Nanobody design against an endonuclease domain-containing protein

The surface this nanobody covers is a stretch of beta strand flanked by helices, with both charged and nonpolar side chains. It belongs to an endonuclease domain-containing protein from Bacteroidota. All structures and binding outcomes here come from computation, not measurement.

Target: MRTVEYTMFYGAKANTFQAAKTLRNNETEAEKCLWERLNKKQLGYKFRRQHPIKIFIADFYCHQLKLVIEVDGGIHLLPEQREYDIGREEEMEQFDIRIIRFTNKEVLGNIEKVIEGIKASITAIEATR

Starting nanobody: QVQLVESVGGLVQPGDSLRLSCAASGPNFRRYTMAWFRQVPGKEREFVSHISHLGVTFYADSVEGRFTISRDSAKRTVYLQMNTLAPEDTAAYYCAAGGRYGLNVTSEEDVASWGQGTLVTVSS

This is the structural model for those sequences.
């Protein structure tokens, strides 16, 4: 485990790294679509996909911004999924990590608006530093 | 879970300004996108504006440039400053909160919690 990556991994262990590798091999269409706009520092920052954070895995993560971007299905979660998300969000907040979310529909149907939202969020984070 | 209470609205003249506030109680106010919607009687509730947990704002075309949304995390309050009011702005105004940390609110299906609404009347 590299020193810089260990710091950005917040103590993630081997099983979490293995799960992240599996997820990278099975990305959704929405995740692929967004990655094509995030990769190669296109927004001025390095994003990593399926990034381990402690026991959790973020869809996309930028360590310089401490920003997680998630692509998922919206607000209608099963109770167990909602409880898991709240706990995960609380732990990320303890690391000063911020989360923004977009639905699969938004990413696939209007990627330009998603990118505008990400840029606005980056600007807001920069203003707090 | 989050409870929302809007300020008293009012009756104003065309061209006037009015500021609405919305007090939030309950957990995790600062994590959610907060929003305003409005409803003209007999019509569907329509999106007005939102402000994300990061302070990023978005407005419906009909109000952009005239309305400003803001939030104060210390007071757990969301505001809507409405300038240059016109009779077509007459509606019940609703404060709204999203249901997922970091997810935007642009339609009713994105809303987890609603206020009771407050009437704003702009005389014709």
């Amino acid at each position: 485990m590299r020193t810089v990556e260990y710091t950005m991994f917040y103590g993630a262990k081997a099983n979490t790294f293995q799960a992240a590798k599996t997820l990278r091999n099975n990305e959704t269409e929405a995740e692929k679509c967004l990655w094509e706009r995030l990769n190669k520092k296109q927004l001025g920052y390095k994003f990593r996909r399926q990034h381990p954070i402690k026991i959790f895995i973020a869809d996309f993560y930028c360590h310089q911004l401490k920003l997680v971007i998630e692509v998922d299905g919206g607000i209608h979660l099963l109770p167990e999924q909602r409880e898991y998300d709240i706990g995960r969000e609380e732990e990320m907040e303890q690391f000063d990590i911020r989360i923004i979310r977009f639905t699969n529909k938004e990413v696939l149907g209007n990627i330009e608006k998603v990118i505008e939202g990400i840029k606005a969020s980056i600007t807001a984070i920069e203003a707090t530093r | 879970q989050v409870q929302l209470v809007e300020s008293v609205g009012g009756l104003v003249q065309p061209g006037d300004s009015l500021r609405l506030s919305c007090a939030a109680s309950g957990p995790n106010f600062r994590r959610y996108t907060m929003a305003w919607f409005r409803q003209v009687p007999g019509k569907e509730r329509e999106f007005v504006s939102h402000i994300s947990h990061l302070g990023v704002t978005f407005y419906a075309d009909s109000v952009e440039g005239r309305f400003t949304i803001s939030r104060d995390s210390a007071k757990r309050t969301v505001y809507l400053q409405m300038n240059t009011l016109a009779p077509e702005d007459t509606a019940a105004y609703y404060c709204a909160a999203g249901g997922r940390y970091g997810l935007n609110v642009t339609s009713e299906e994105d809303v987890a919690s609603w206020g009771q609404g407050t009437l704003v009347t702009v005389s014709s």

Numbering is sequential along each chain, with no antibody scheme. The binder's three loops are CDR1, CDR2 and CDR3. Each round mutates the working design, the best so far, and is compared with it.

Q: What happens if the binder takes Arg31 to Leu in CDR1, with Arg100 to Tyr and Gly102 to Ser in CDR3?

A: Binding is predicted to weaken sharply. Arg31 gives up its salt bridge to target Glu93, Arg100 its bridges to target Asp72 and Asp85, and the pose shifts. Neutral replacements probably serve this acidic patch poorly. The starting design stays.

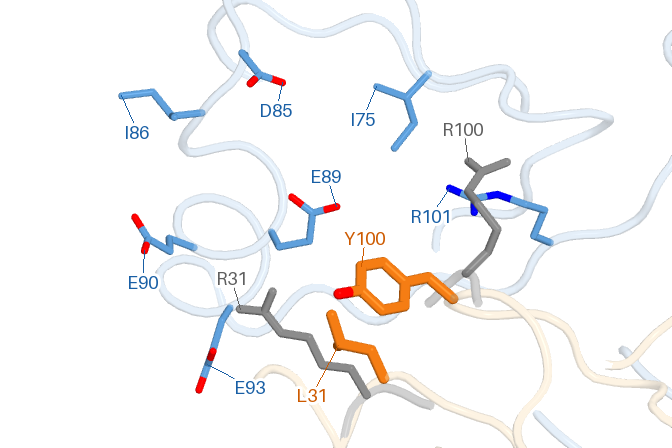
Arg100 to Tyr and Arg31 to Leu, old side chains gray and new orange, with target residues including Asp85 and Glu93 in blue. Dashes in these pictures mark polar contacts in a single prediction; the text goes by what most predictions agree on, which may be fewer bonds.

Q: What about Phe58 to Ser in CDR2, with Gly102 to Arg and Asp110 to Tyr in CDR3?

A: This is a predicted gain, and all three enter the working design. Gly102 offered a backbone hydrogen bond; Arg102 reaches target Asp72, taking over that salt bridge as the pose shifts and binder Arg100 picks up target Glu89. Tyr110 rests against target Glu106, whereas Asp110 hardly met the target. Ser58 loses only a glancing contact. Better charge pairing and packing may both contribute.

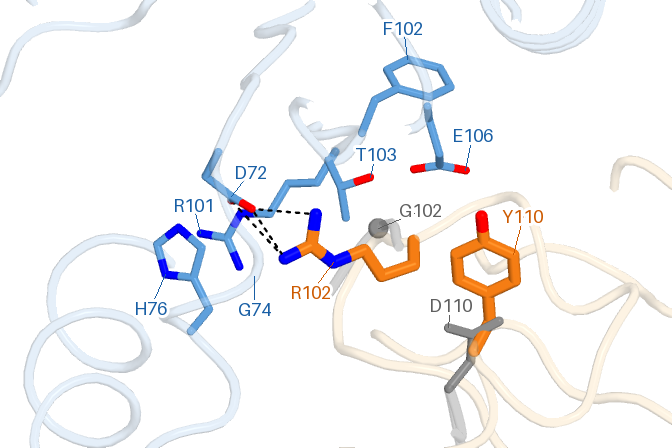
Gly102 to Arg and Asp110 to Tyr, with target Asp72, Arg101 and Glu106.

Q: How do Arg31 to Lys, Arg100 to Leu and Tyr110 to Leu fare?

A: They come out behind in the prediction. Lys31 preserves the bridge to target Glu93, so the likelier costs are Arg100's bridges to target Asp85 and Glu89 and Tyr110's packing, which the leucines do not replace.

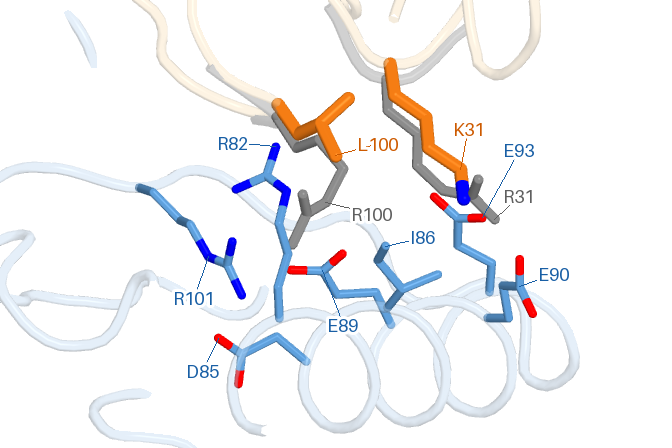
Arg100 to Leu and Arg31 to Lys, with target Asp85, Glu89 and Glu93.

Q: And Arg31 to Leu, with Glu109 to Asp and Tyr110 to Glu in CDR3?

A: The set is predicted to diminish binding. Leu31 lets go of target Glu93, the shorter Asp109 loses a bridge to target Lys105, and Glu110 puts negative charge beside target Glu106, where repulsion is likely.

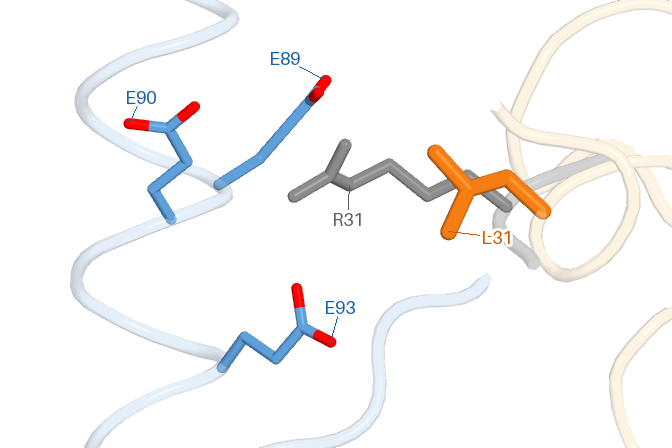
Arg31 to Leu, with target Glu89, Glu90 and Glu93.

Q: What follows from Leu54 to Val in CDR2, with Arg102 to Met and Leu103 to Ile in CDR3?

A: A large predicted loss follows. Uncharged Met102 cannot bridge to target Asp72. Val54 no longer reaches target Arg98, nor Ile103 target Gly117, so even conservative swaps thin the packing.

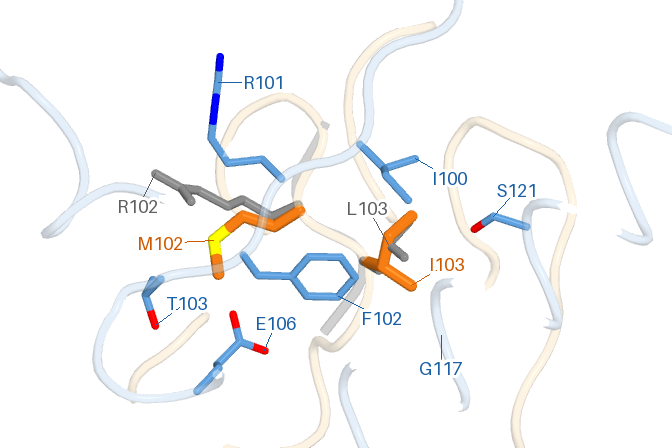
Leu103 to Ile and Arg102 to Met, with target Ile100, Phe102 and Gly117.

Q: Suppose we take Asn28 to Arg in CDR1, His53 to Tyr in CDR2 and Tyr101 to His in CDR3?

A: The design falls far behind in the prediction. The contacts do not explain why: binder positions 53 and 101 keep their partners, and Arg28 adds a bridge to target Glu90.

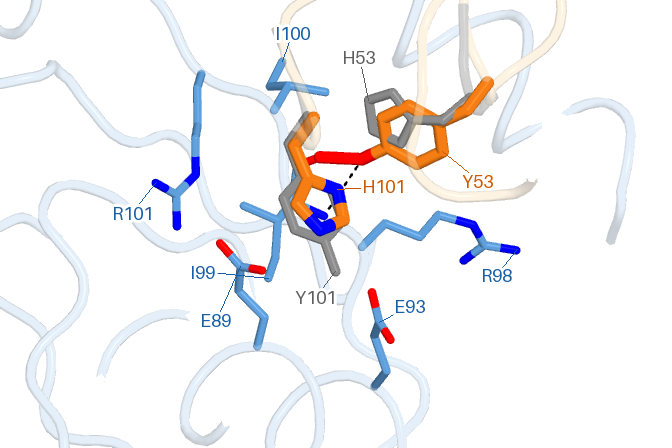
Tyr101 to His and His53 to Tyr, with target Glu93, Ile99 and Arg101.

Q: What do His53 to Asn, Leu54 to Asp and Leu103 to Phe do?

A: They are predicted to weaken binding greatly. Asn53 loses the hydrogen bond to target Ile99's backbone, and Asp54 only grazes target Arg98 and Ser121, where nonpolar leucine fitted. Phe103 gains a backbone bond but leaves target Ile100, while binder Arg102 trades target Asp72 for Glu106.

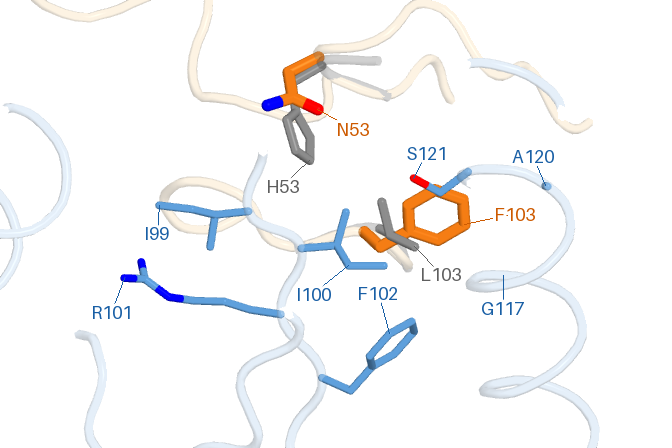
Leu103 to Phe and His53 to Asn, with target Ile99, Phe102 and Gly117.

Q: How about His53 to Trp, Leu54 to Asp and Arg100 to Met?

A: The predicted loss is large. No reliable pose emerges, so the new contacts are unknown. Replacing CDR2's contact residues while removing Arg100's charge may leave too little to anchor the binder.

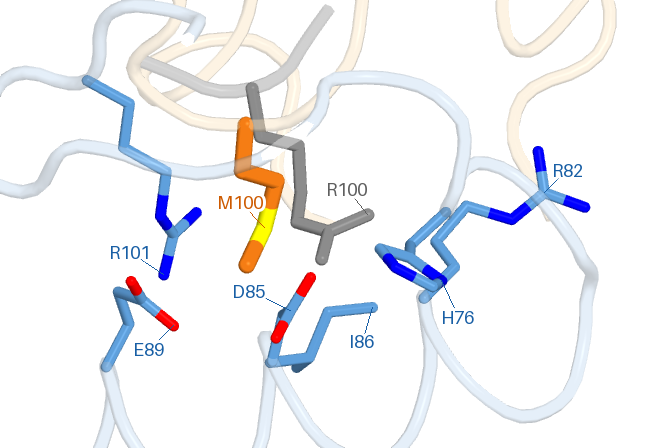
Arg100 to Met, with target Arg82, Asp85 and Glu89.

Q: What if CDR3 takes Arg100 to Gln, Tyr101 to Arg and Arg102 to Glu?

A: Predicted binding drops steeply. In a different pose, binder Arg101 bridges to target Glu93 and Asp96, and binder Glu102 to target Arg101. These pairs apparently fail to make up for the former arrangement, with its bridges to target Asp72, Asp85 and Glu89.

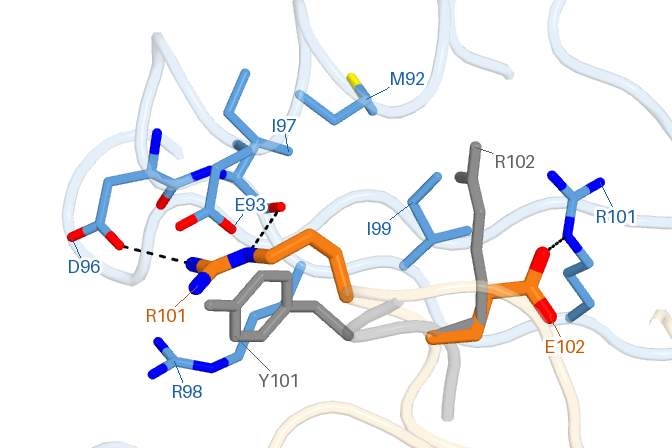
Tyr101 to Arg and Arg102 to Glu, the old binder overlaid on the new pose, with target Glu93, Asp96 and Arg101.

Q: Where do Arg100 to Ile, Tyr101 to Asp and Tyr110 to Phe lead?

A: They lead to a predicted loss. Asp101 bridges to target Arg101 but sits near the like-charged target Glu89 and loses tyrosine's hydrogen bond to target Glu93. Ile100 forms no salt bridges, and Phe110 slips off target Glu106.

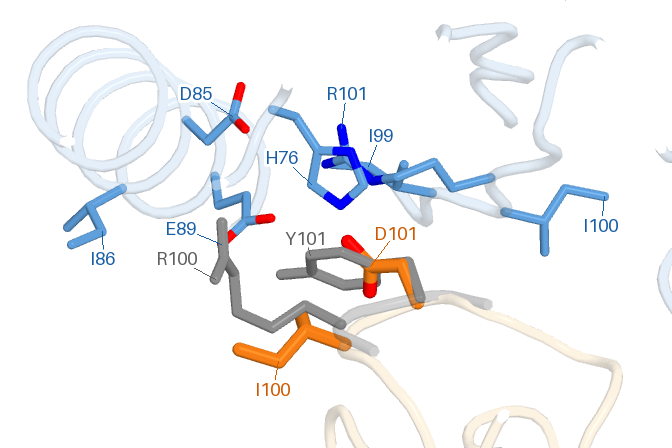
Tyr101 to Asp and Arg100 to Ile, with target Asp85, Glu89 and Arg101.

Q: What comes of Leu103 to Val, Asn104 to Phe and Thr106 to Leu in CDR3?

A: They are predicted to boost binding, and all join the working design. Asn104 only brushed target Glu106; Phe104 lies against target Phe102, Lys113 and Gly117, plausibly burying nonpolar surface where glycine leaves room for a ring. Val103 keeps leucine's partners, Leu106 just reaches target Lys113, and CDR2 gains packing against target Ile100 and Ile125.

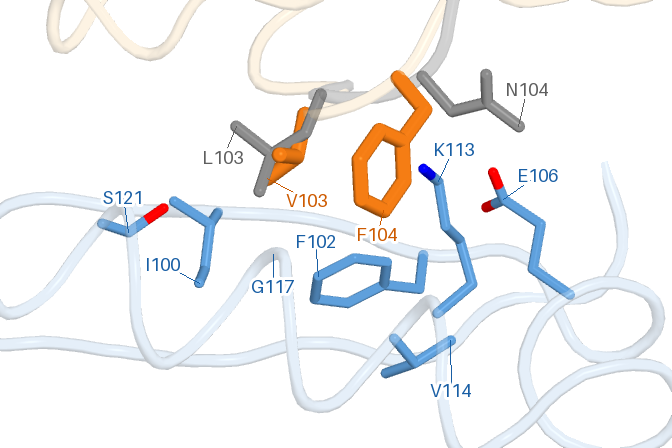
Leu103 to Val and Asn104 to Phe, with target Phe102, Lys113 and Gly117.

Q: How do His53 to Asn, Glu109 to Ile and Tyr110 to Trp compare?

A: The prediction puts them behind. Asn53 holds the bond to target Ile99 but loses contact with target Ile100. Ile109 cannot pair with target Lys105, and Trp110 meets target Thr103 instead of Glu106.

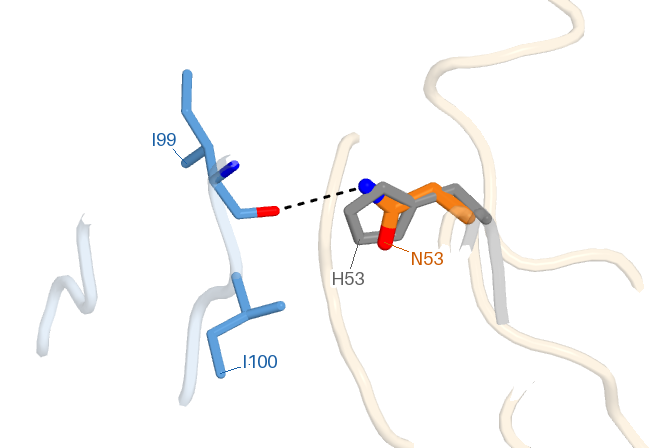
His53 to Asn, with target Ile99 and Ile100.

Q: And Arg30 to Lys in CDR1, with Tyr101 to Ser and Tyr110 to Arg?

A: Binding is predicted to diminish. Lys30 retains the bridge to target Glu93 and Arg110 gains one to target Asp72. However, little Ser101 bonds to target Glu89 instead of Glu93, and binder Val103 and Phe104 lift off target Gly117, which may outweigh the added bridge.

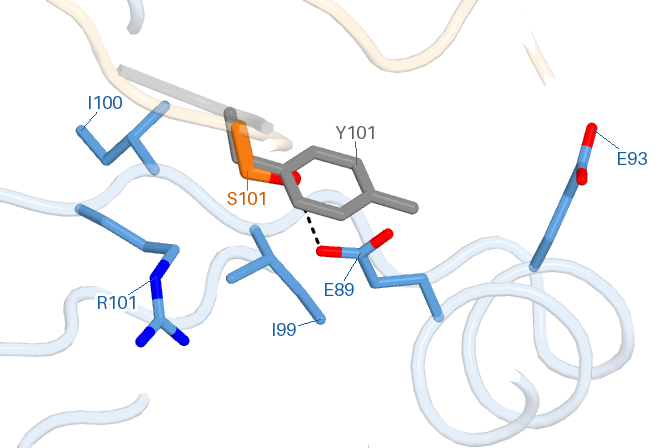
Tyr101 to Ser, with target Glu89, Glu93 and Ile99.

Q: What is the effect of Arg100 to Lys, Tyr101 to Trp and Phe104 to Asn?

A: It is a predicted loss. Lys100 still pairs with target Glu89, and Trp101 moves its hydrogen bond there from target Glu93. Asn104 surrenders the ring's packing, a plausible cause, though not one tested alone.

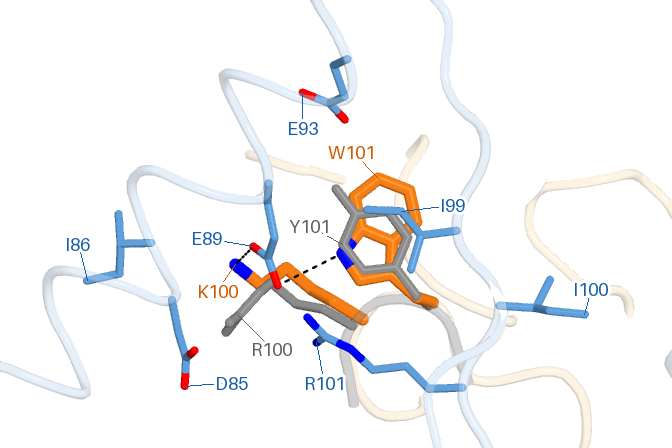
Tyr101 to Trp and Arg100 to Lys, with target Glu89, Glu93 and Arg101.

Q: Suppose the mutations are Arg100 to Ile, Arg102 to Gly and Tyr110 to Ile?

A: Together they are predicted to weaken binding. The bridges to target Glu89 and Asp72 vanish, along with packing against target Glu106, again suggesting that these acids need partners in CDR3.

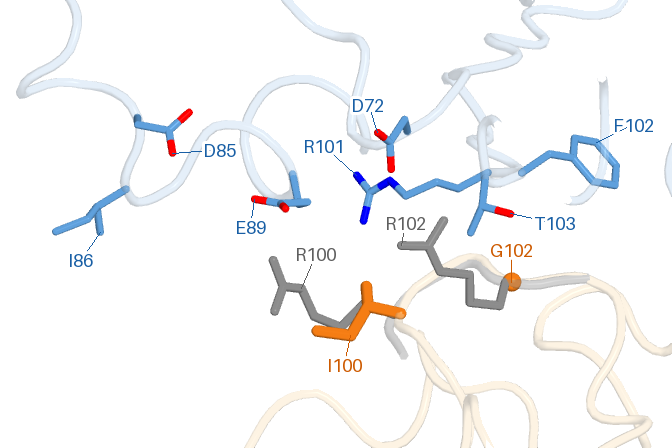
Arg100 to Ile and Arg102 to Gly, with target Asp72, Glu89 and Arg101.

Q: What about Arg30 to Ser, Arg102 to Ser and Val103 to Pro?

A: This set comes out behind in the prediction. The short, neutral serines lose the bridges to target Glu93 and Asp72, and Pro103 keeps target Phe102 but leaves Ile100 and Gly117.

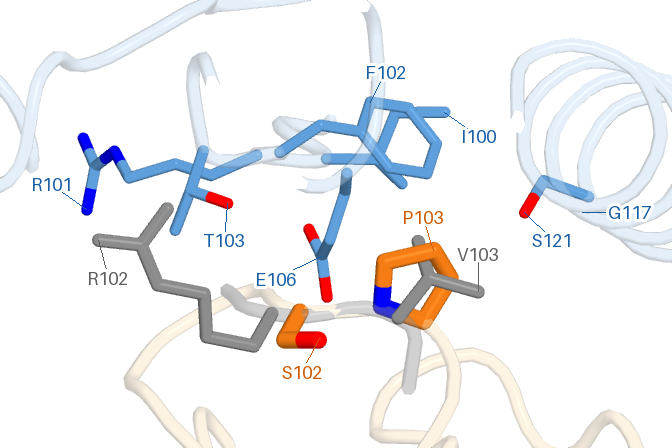
Val103 to Pro and Arg102 to Ser, with target Ile100, Phe102 and Gly117.

Q: How do Arg31 to Gln, Leu54 to Phe and Val103 to Pro turn out?

A: They bring a large predicted loss. Although Phe54 adds contact with target Ile100, binder His53 loses it. Gln31 forfeits the bridge to target Glu93, and Pro103 leaves target Gly117 and may constrain the loop unfavorably.

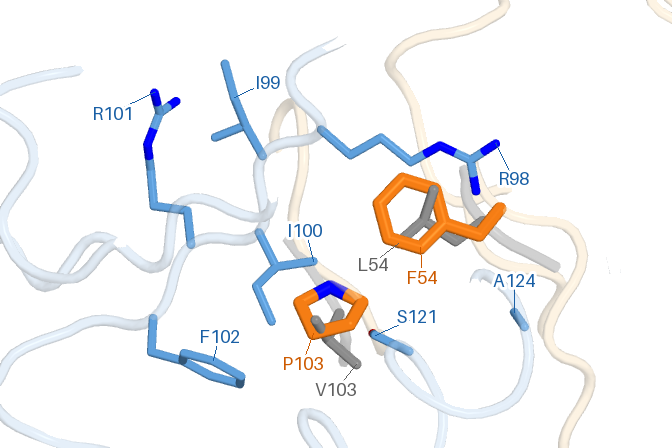
Leu54 to Phe and Val103 to Pro, with target Arg98, Ile100 and Phe102.

The best design overall comes from round eleven and is predicted to bind more strongly than the start. It carries Phe58 to Ser, Gly102 to Arg, Leu103 to Val, Asn104 to Phe, Thr106 to Leu and Asp110 to Tyr.

Final nanobody: QVQLVESVGGLVQPGDSLRLSCAASGPNFRRYTMAWFRQVPGKEREFVSHISHLGVTSYADSVEGRFTISRDSAKRTVYLQMNTLAPEDTAAYYCAAGGRYRVFVLSEEYVASWGQGTLVTVSS

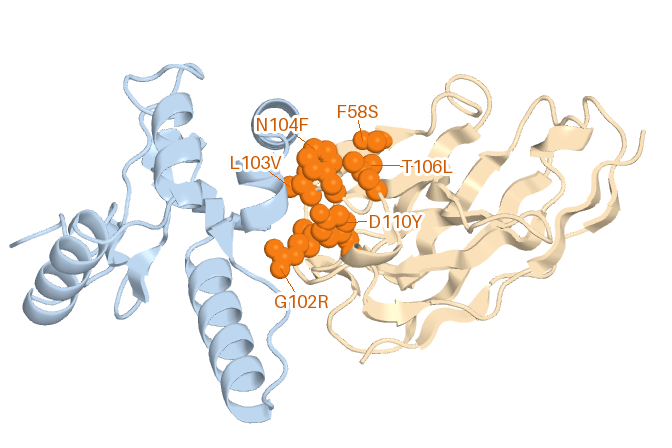
The final complex, target pale blue and binder pale orange, with side chains that differ from the start as orange spheres.

What, then, does this target want? Mutations came in groups, so each preference is an inference. The predictions favor positive charge facing the acids: binder Arg30 and Arg31 at target Glu93, binder Arg100 at target Glu89, and binder Arg102 at target Asp72. Along the strand, they favor binder His53 and Tyr101, which bond to the backbone of target Ile99 and Arg101 respectively.

They also favor nonpolar packing between strand and helix: binder Leu54 against target Arg98, Ser121 and Ile125, and an aliphatic residue at binder position 103 with an aromatic at 104 over target Phe102 and Gly117. Binder Glu109 and Tyr110 complete the interface at target Lys105 and Glu106. The predictions disfavor stripping out the arginines, placing acids at binder positions 54, 101 or 110, and putting proline at 103; a new salt bridge is no assurance of a predicted gain.